# Fitting a minibinder to Bacillus cereus topoisomerase I

How does a small protein grip a surface where greasy side chains sit among charged ones? It has to cover the hydrocarbon while giving nearby charges and backbone groups suitable partners. That was the problem posed to a 94-residue minibinder by this site on topoisomerase I from Bacillus cereus.

Target sequence: MAVTIGNRTYRNVEQWQVDFIVTHADRKLKDIGKEINLDERRVGEILKLLGIKRTRHRNIYLPKTAEVEQILLSLDLAFIKQKRIDKWSIDFYLGRKYCLDVHGKWAHSLPKIKERDKRKLLFMEESCYKYLVIHEEELANKEKVLQKIKEFTMGFPC

Starting binder: SISFEELKEKILRELRENGYEIRRVNAFMEEDGQVLVILATLMTDQSESEARRFAERLERVIVSLLPPGSKAQVELIFNEFTGRPVINVGVEKQ

Predicted starting complex, target first:
Amino acid sequence: MAVTIGNRTYRNVEQWQVDFIVTHADRKLKDIGKEINLDERRVGEILKLLGIKRTRHRNIYLPKTAEVEQILLSLDLAFIKQKRIDKWSIDFYLGRKYCLDVHGKWAHSLPKIKERDKRKLLFMEESCYKYLVIHEEELANKEKVLQKIKEFTMGFPC
Amino acid sequence: SISFEELKEKILRELRENGYEIRRVNAFMEEDGQVLVILATLMTDQSESEARRFAERLERVIVSLLPPGSKAQVELIFNEFTGRPVINVGVEKQ
Repeated sequence: MAVTIGNRTYRNVEQWQVDFIVTHADRKLKDIGKEINLDERRVGEILKLLGIKRTRHRNIYLPKTAEVEQILLSLDLAFIKQKRIDKWSIDFYLGRKYCLDVHGKWAHSLPKIKERDKRKLLFMEESCYKYLVIHEEELANKEKVLQKIKEFTMGFPC
Repeated sequence: SISFEELKEKILRELRENGYEIRRVNAFMEEDGQVLVILATLMTDQSESEARRFAERLERVIVSLLPPGSKAQVELIFNEFTGRPVINVGVEKQ
């Protein structure tokens, strides 16, 4: 059966495959393609024709706080999310002036954001906060991040 | 007005009275009494939807006990490592 997407007609693509691509657009193209037996380049082409922005672009500008939240839970650490301290928003406030932020790789590589990051770090240091930043790319090794947070909170009452 | 210690005790009682077995509690209070945070690991036979409705109700109860301008967050989170529900309560008293 043939499926028309935008101005293109695909004779070797079925509507259920298009529906699957749309529903699972947040997954890796390779994984999507394997599930529906389509080449990953074809999957990416279809997404582009449909005008669907992949979750990857959104995730680049959003912190990966959910994974860090789970690590905090595994360490049995209590926290407030998105706490305001002065003009700054802190992803996780752990109490006793312990603050933890998660930085997305692309968002925090922008010059304006880097300058803001420098001012925030200076404020934390000058105000005697204990401040840890977890970069998104570090989350490829969750055990290392878990140990980093554990060491950060060493001596922290439970 | 309610103290944070009294509020903590009331929150834990509400959990037990609503079918939650409390397996572990971690909490902190800021020295000036403006912040209370409670992390409670729970066991329950309730569905996820029932637990989320309870969390919403608990949040409203907490807000009703606080001075105007105070903030409360009650969040049901499922711990991926243990498979158990966790309730996280954050209170900022005005």

All structures and binding effects here were computed, and none was measured. A script chose the swaps, always on the binder, and each variant was compared with the running best.

The binder began with its sheet against the target. Its Phe28, Val37, Leu39 and Ile77 covered a patch that included target Leu73, Ala78, Phe79 and Ile80, while its Arg24, Glu75 and Glu92 formed salt bridges.

## 1. Positions 61 and 75

With glutamate in place of Val61 and asparagine in place of Glu75, predicted recognition of the target was poorer. Glu75 had paired with target Lys81 while sitting near the like-charged Glu69. Asn75 reached neither, and binder Phe78 lost its backbone hydrogen bond to target Gln70. Those losses may have mattered, as may the new charge at helical position 61, outside the interface.

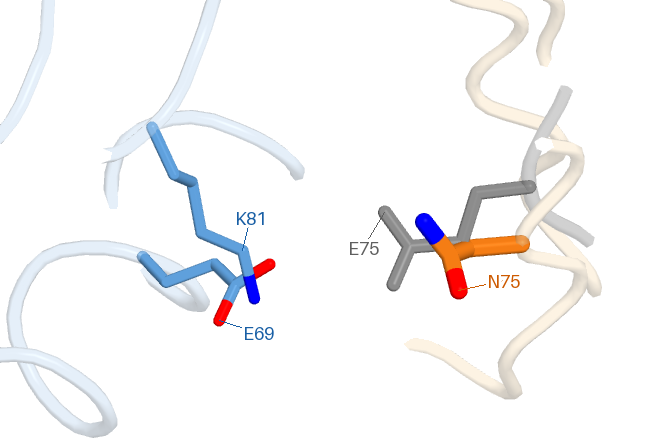
Asparagine in place of Glu75 near target Glu69 and Lys81, with the old side chain gray, the new one orange and target residues blue. Here and below, any dashes link polar atoms that lie close in one sampled model; a bond that most other predictions lack is treated as absent in the text.

## 2. Positions 37 and 73

As long as it carried leucine in place of Val37 and aspartate in place of Gln73, the binder was expected to underperform the running best badly. No reliable complex emerged. Val37 had rested against target Ala78, Phe79 and Ile80, where leucine may be too long. Gln73 had only grazed target Ile80 and Lys81.

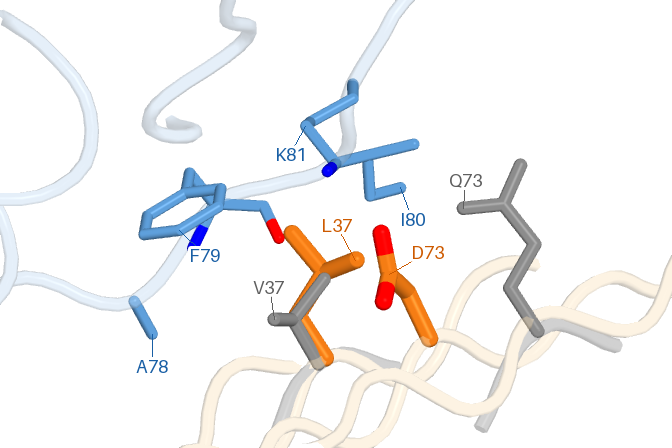
Leucine in place of Val37 and aspartate in place of Gln73, overlaid on the earlier pose beside target Ala78, Phe79, Ile80 and Lys81.

## 3. Positions 28 and 39

Binding-wise, the variant with histidine in place of Phe28 and methionine in place of Leu39 was modelled as severely impaired. Its placement was uncertain. Phe28 had covered target Ala78, Tyr93, Leu94 and Gly95, which a smaller, more polar ring might do poorly. Leu39, against target Leu73, Asp76 and Ala78, had meanwhile given way to a floppier chain.

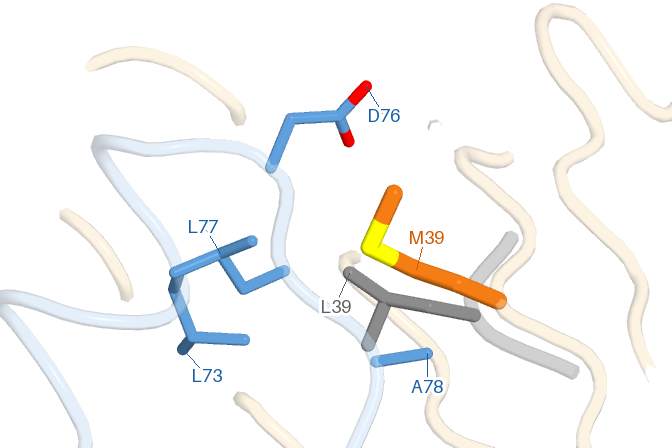
Methionine in place of Leu39, overlaid on the earlier pose near target Leu73, Asp76, Leu77 and Ala78.

## 4. Positions 30 and 81

Computed for glutamine in place of Glu30 and tyrosine in place of Phe81: much weaker binding. The binder found no dependable position. Glu30 had hydrogen-bonded to target Tyr93 and the Arg96 backbone, and a neutral amide would probably accept those bonds less strongly. Tyrosine added a hydroxyl to the loop ring that had touched target Gln70 and Ser74.

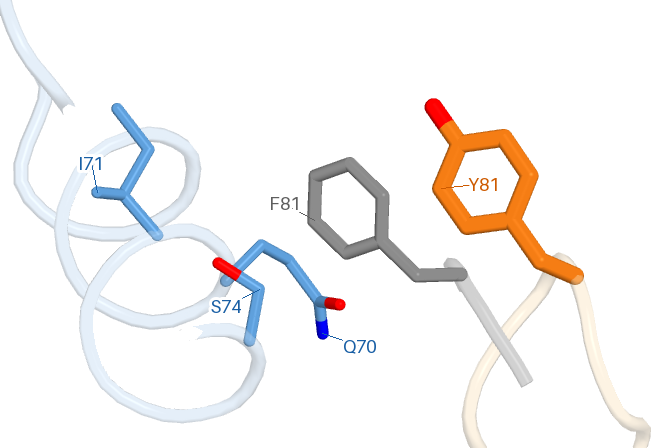
Tyrosine in place of Phe81, overlaid on the earlier pose near target Gln70, Ile71 and Ser74.

## 5. Positions 28 and 73

With tyrosine in place of Phe28 and arginine in place of Gln73, predicted recognition was far poorer. The docking was too doubtful to assign contacts. A more polar ring may again have suited the patch around target Leu94 and Gly95 badly, or arginine may have been repelled by target Lys81.

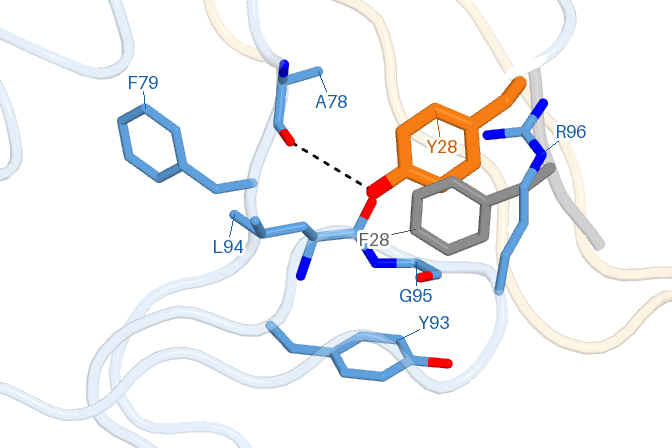
Tyrosine in place of Phe28, with target Ala78, Tyr93, Leu94 and Gly95.

## 6. Positions 4 and 61

Given leucine in place of Phe4 and isoleucine in place of Val61, the binder was predicted to outbind the running best. Neither helical position held a steady target contact before or after, so the interface did not explain the gain. Altered packing within the binder was one possibility. This variant became the running best, and both swaps were carried forward.

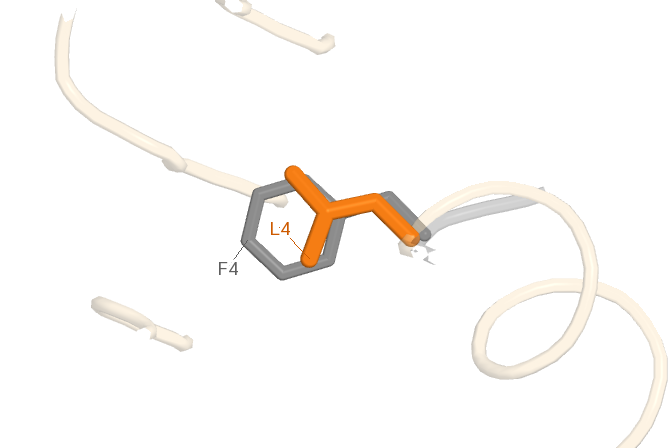
Leucine in place of Phe4, with the old binder overlaid on the new pose and no target residue close enough to draw.

## 7. Positions 47 and 92

Aspartate in place of Ser47 and aspartate in place of Glu92 left predicted binding greatly impaired. No trustworthy arrangement appeared. Ser47 lay in a loop without steady target contact, but Glu92 had formed a salt bridge with target Lys83. Aspartate kept the charge on a shorter arm, perhaps too short to reach.

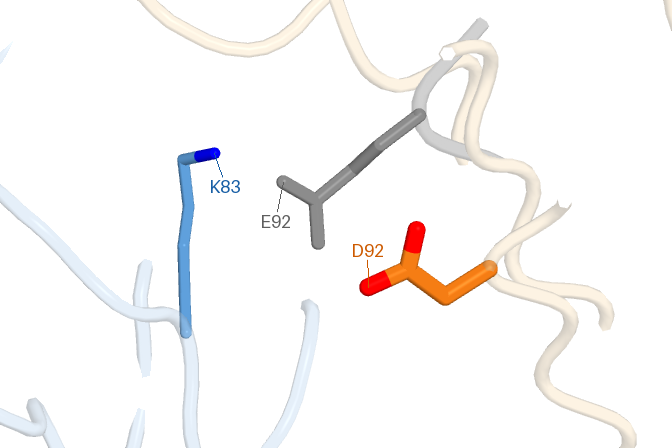
Aspartate in place of Glu92, overlaid on the earlier pose near target Lys83.

## 8. Positions 75 and 92

For leucine in place of Glu75 and glutamine in place of Glu92, the computation gave far weaker binding. The complex was poorly defined. Together the swaps removed the acidic partners of target Lys81 and Lys83, plausibly too much to surrender at once.

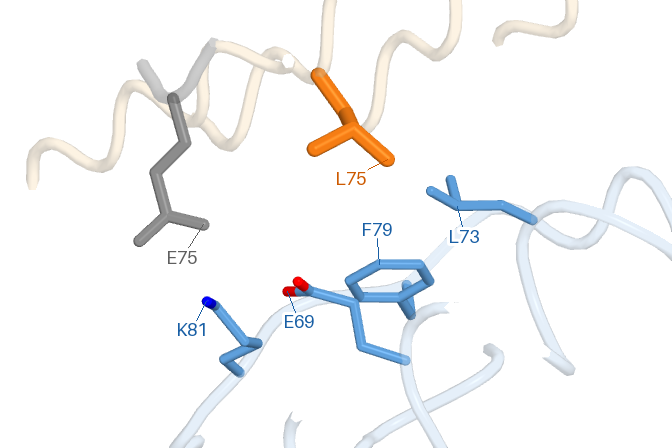
Leucine in place of Glu75, overlaid on the earlier pose among target Glu69, Leu73, Phe79 and Lys81.

## 9. Positions 48 and 80

In the variant with aspartate in place of Glu48 and threonine in place of Glu80, modelled recognition was much poorer. Its position stayed unresolved. Glu80 had leaned on target Gln70 and hydrogen-bonded to it through its own backbone, and branched threonine might have reshaped that loop. Glu48 had no steady target contact, though aspartate tends to destabilize helices.

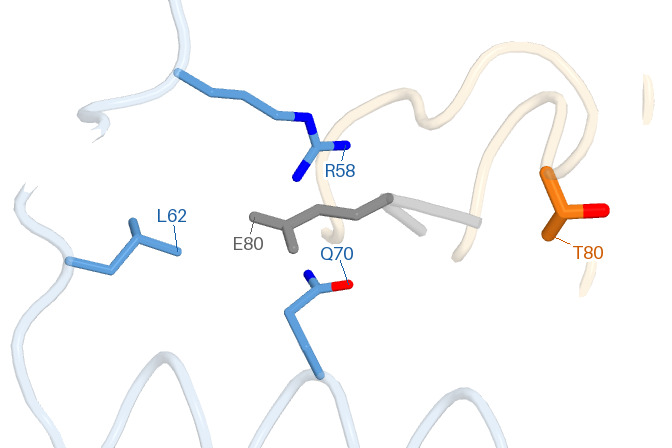
Threonine in place of Glu80, overlaid on the earlier pose near target Arg58, Leu62 and Gln70.

## 10. Positions 30 and 81

With glutamine in place of Glu30 and leucine in place of Phe81, the binder was expected to fall far behind the running best. No credible docking resulted. Both Gln30 variants had now fared badly, hinting that target Tyr93 and Arg96 favored a carboxylate. Yet both also replaced Phe81, which in the running best touched target Ser74.

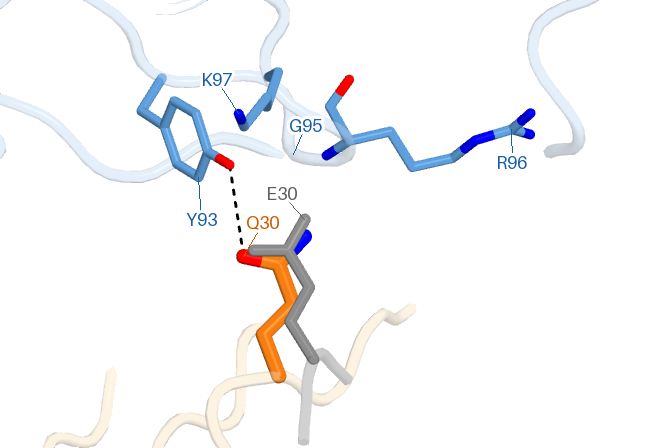
Glutamine in place of Glu30, with target Tyr93, Gly95, Arg96 and Lys97.

## 11. Positions 39 and 47

Methionine in place of Leu39 and tyrosine in place of Ser47 impaired predicted binding. Met39 retained leucine's contacts with target Leu73, Asp76 and Ala78 and added Leu77, while Tyr47 made no lasting contact. The contacts alone did not explain the decline, though methionine's flexibility may have carried a cost.

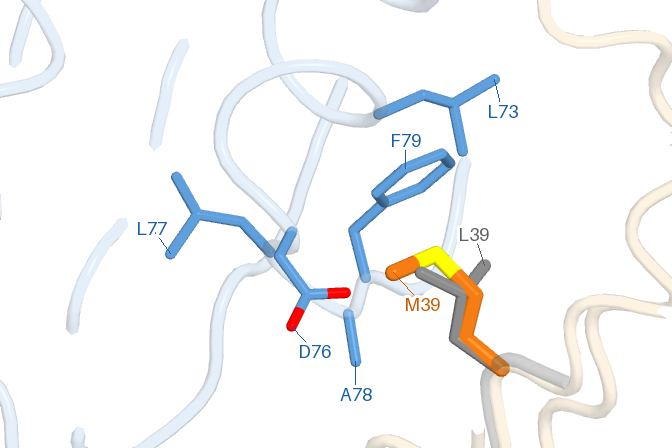
Methionine in place of Leu39 near target Leu73, Asp76, Leu77 and Ala78, with the old binder overlaid on the new pose.

## 12. Positions 37 and 80

Computed for isoleucine in place of Val37 and serine in place of Glu80: much weaker binding. The binder could not be placed reliably. Like leucine earlier, isoleucine added a carbon against target Ala78, Phe79 and Ile80, suggesting limited room. Serine, however, also shortened the side chain beside target Gln70.

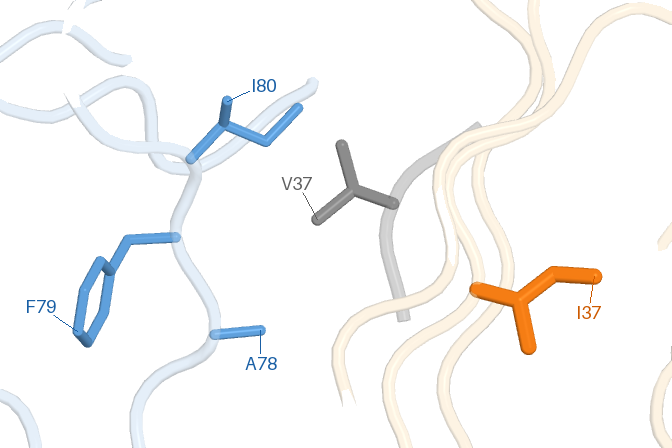
Isoleucine in place of Val37, with target Ala78, Phe79 and Ile80.

## 13. Positions 39 and 81

With phenylalanine in place of Leu39 and histidine in place of Phe81, predicted recognition was essentially intact. Phe39 kept leucine's partners, while His81 touched target Ser74 and Gln70 and hydrogen-bonded to the latter's backbone.

The pose shifted. Binder Arg23 took over the salt bridge to target Asp76 from Arg24, which replaced Asn26 in bonding to that residue's backbone. Binder Phe28 traded target Ala78 for Arg96. Gains and losses apparently balanced, and neither swap was kept.

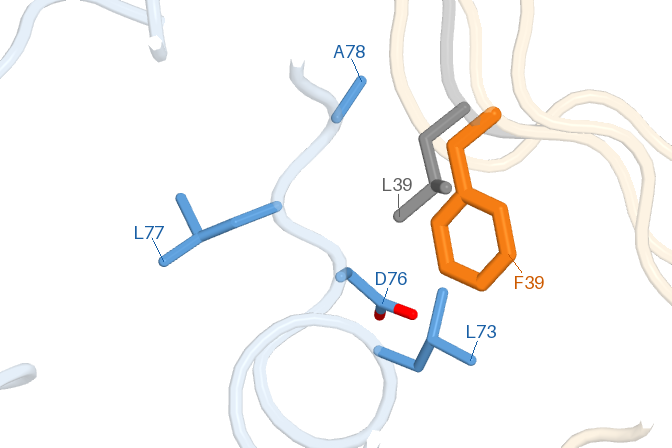
Phenylalanine in place of Leu39 near target Leu73, Asp76, Leu77 and Ala78, with the old binder overlaid on the new pose.

## 14. Positions 39 and 79

Carrying tyrosine in place of Leu39 and tyrosine in place of Asn79, the binder was predicted to trail the running best by a wide margin. Its orientation was doubtful. Since Phe39 had been accommodated, the extra hydroxyl near target Leu73 and Ala78 was one suspect. Another was the added bulk at 79, where asparagine had just brushed target Gln70 and Leu73.

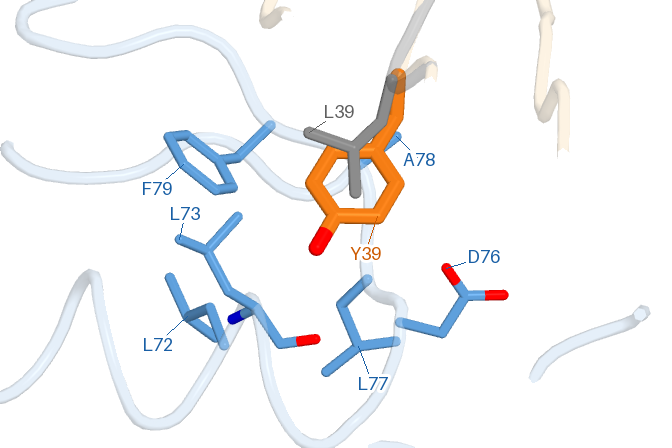
Tyrosine in place of Leu39, overlaid on the earlier pose near target Leu73, Asp76, Ala78 and Phe79.

## 15. Positions 47 and 77

The variant with tyrosine in place of Ser47 and histidine in place of Ile77 was modelled as a severely impaired binder. Ile77 had lain against target Glu69 and Leu73. His77 still touched Leu73 and hydrogen-bonded to Glu69, and binder Asn79 gained a bond to the Leu73 backbone. These bonds may not have repaid the loss of greasy cover, although Tyr47, again making no steady contact, could have contributed.

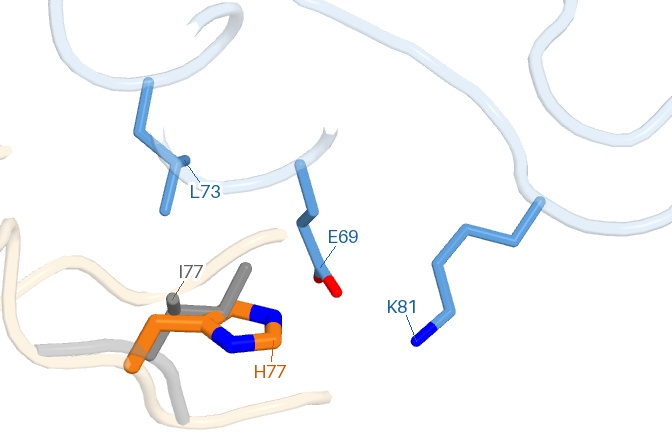
Histidine in place of Ile77 near target Glu69, Leu73 and Lys81, with the old binder overlaid on the new pose.

## 16. Positions 75 and 80

Leucine in place of Glu75 and lysine in place of Glu80 gave far weaker computed binding. No convincing complex formed. Leucine offered nothing polar to target Glu69 or Lys81, and lysine reversed the charge beside target Gln70. Either could have been responsible.

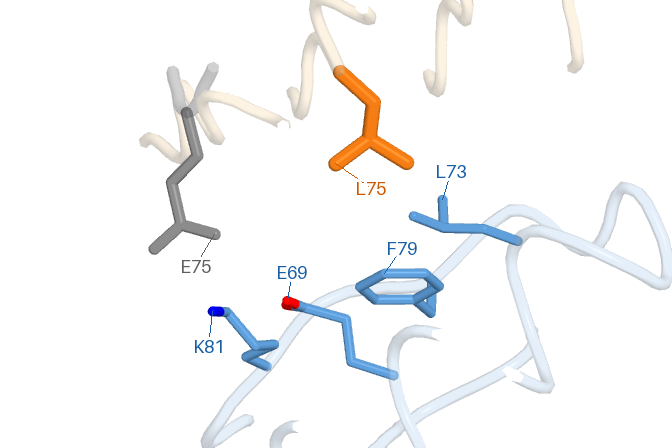
Leucine in place of Glu75, overlaid on the earlier pose near target Glu69, Leu73, Phe79 and Lys81.

## 17. Positions 39 and 77

With asparagine in place of Leu39 and tyrosine in place of Ile77, predicted recognition was far poorer. The fit was too uncertain to read. Both original side chains had covered target Leu73, so a small amide and a bulky phenol probably disrupted that shared nonpolar contact.

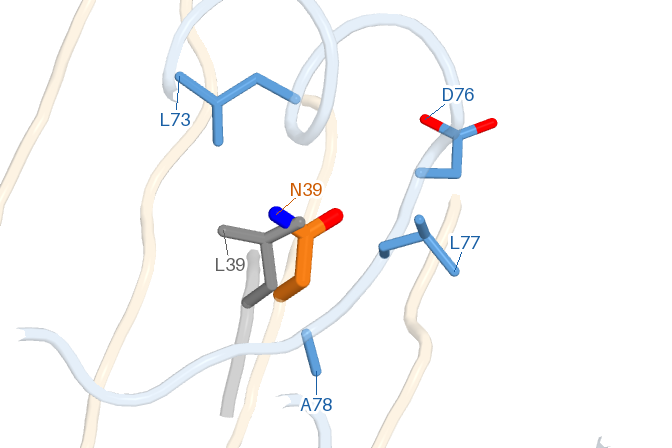
Asparagine in place of Leu39, with target Leu73, Asp76, Leu77 and Ala78.

## 18. Positions 75 and 85

With histidine in place of Glu75 and tyrosine in place of Pro85, the binder was expected to outbind the running best by a large margin. His75 lay against target Lys81, giving up the salt bridge but also the repulsion from target Glu69. A polar ring may have offered a fit that asparagine and leucine lacked.

The pose shifted much as in variant 13, with binder Arg23 pairing with target Asp76 and Arg24 bonding to its backbone. Position 85 made no steady target contact before or after, but replacing proline could have relaxed its strand, so neither swap earned sole credit. Both were kept.

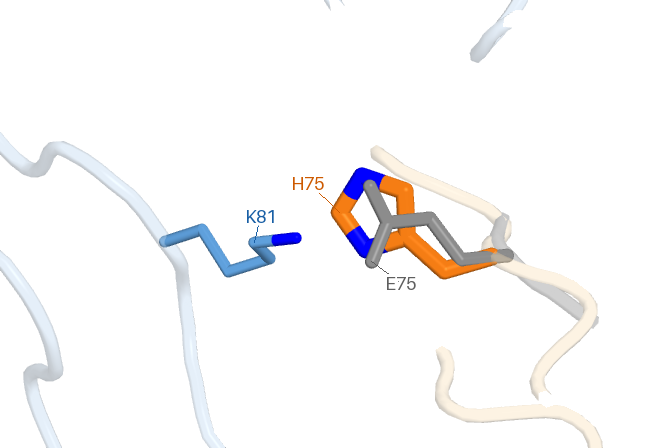
Histidine in place of Glu75 beside target Lys81, with the old binder overlaid on the new pose.

## What this target wants

Variant 18, carrying Leu4, Ile61, His75 and Tyr85, was the best overall. It had a confidently modelled interface and was predicted to bind far better than the start.

Final binder: SISLEELKEKILRELRENGYEIRRVNAFMEEDGQVLVILATLMTDQSESEARRFAERLERIIVSLLPPGSKAQVHLIFNEFTGRYVINVGVEKQ

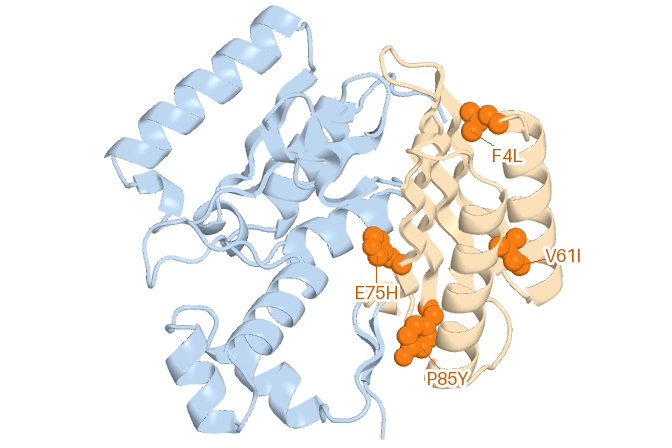
The final complex, with the target pale blue, the binder pale orange and side chains changed from the start as orange spheres.

The predictions favored a nonpolar centre on the binder: compact Val37 against target Ala78, Phe79 and Ile80, with Leu39 and Ile77 over target Leu73. Phenylalanine also seemed acceptable at 39. Binder Phe28 supplied a nonpolar ring, finally resting against target Gly95, Arg96 and Phe156.

Around that centre, they favored binder Arg23 and Arg24 at target Asp76, Glu30 at target Tyr93 and Arg96, and Glu92 at target Lys83. Binder Glu80 and a ring at 81 covered the region of target Gln70. Histidine at 75, beside target Lys81, did well in company with Tyr85.

Because swaps came in pairs, the warnings are tentative. The predictions argued against polar groups at binder positions 28, 39 and 77, extra bulk at 37, leucine at 75, and replacing the glutamates at 30, 80 and 92.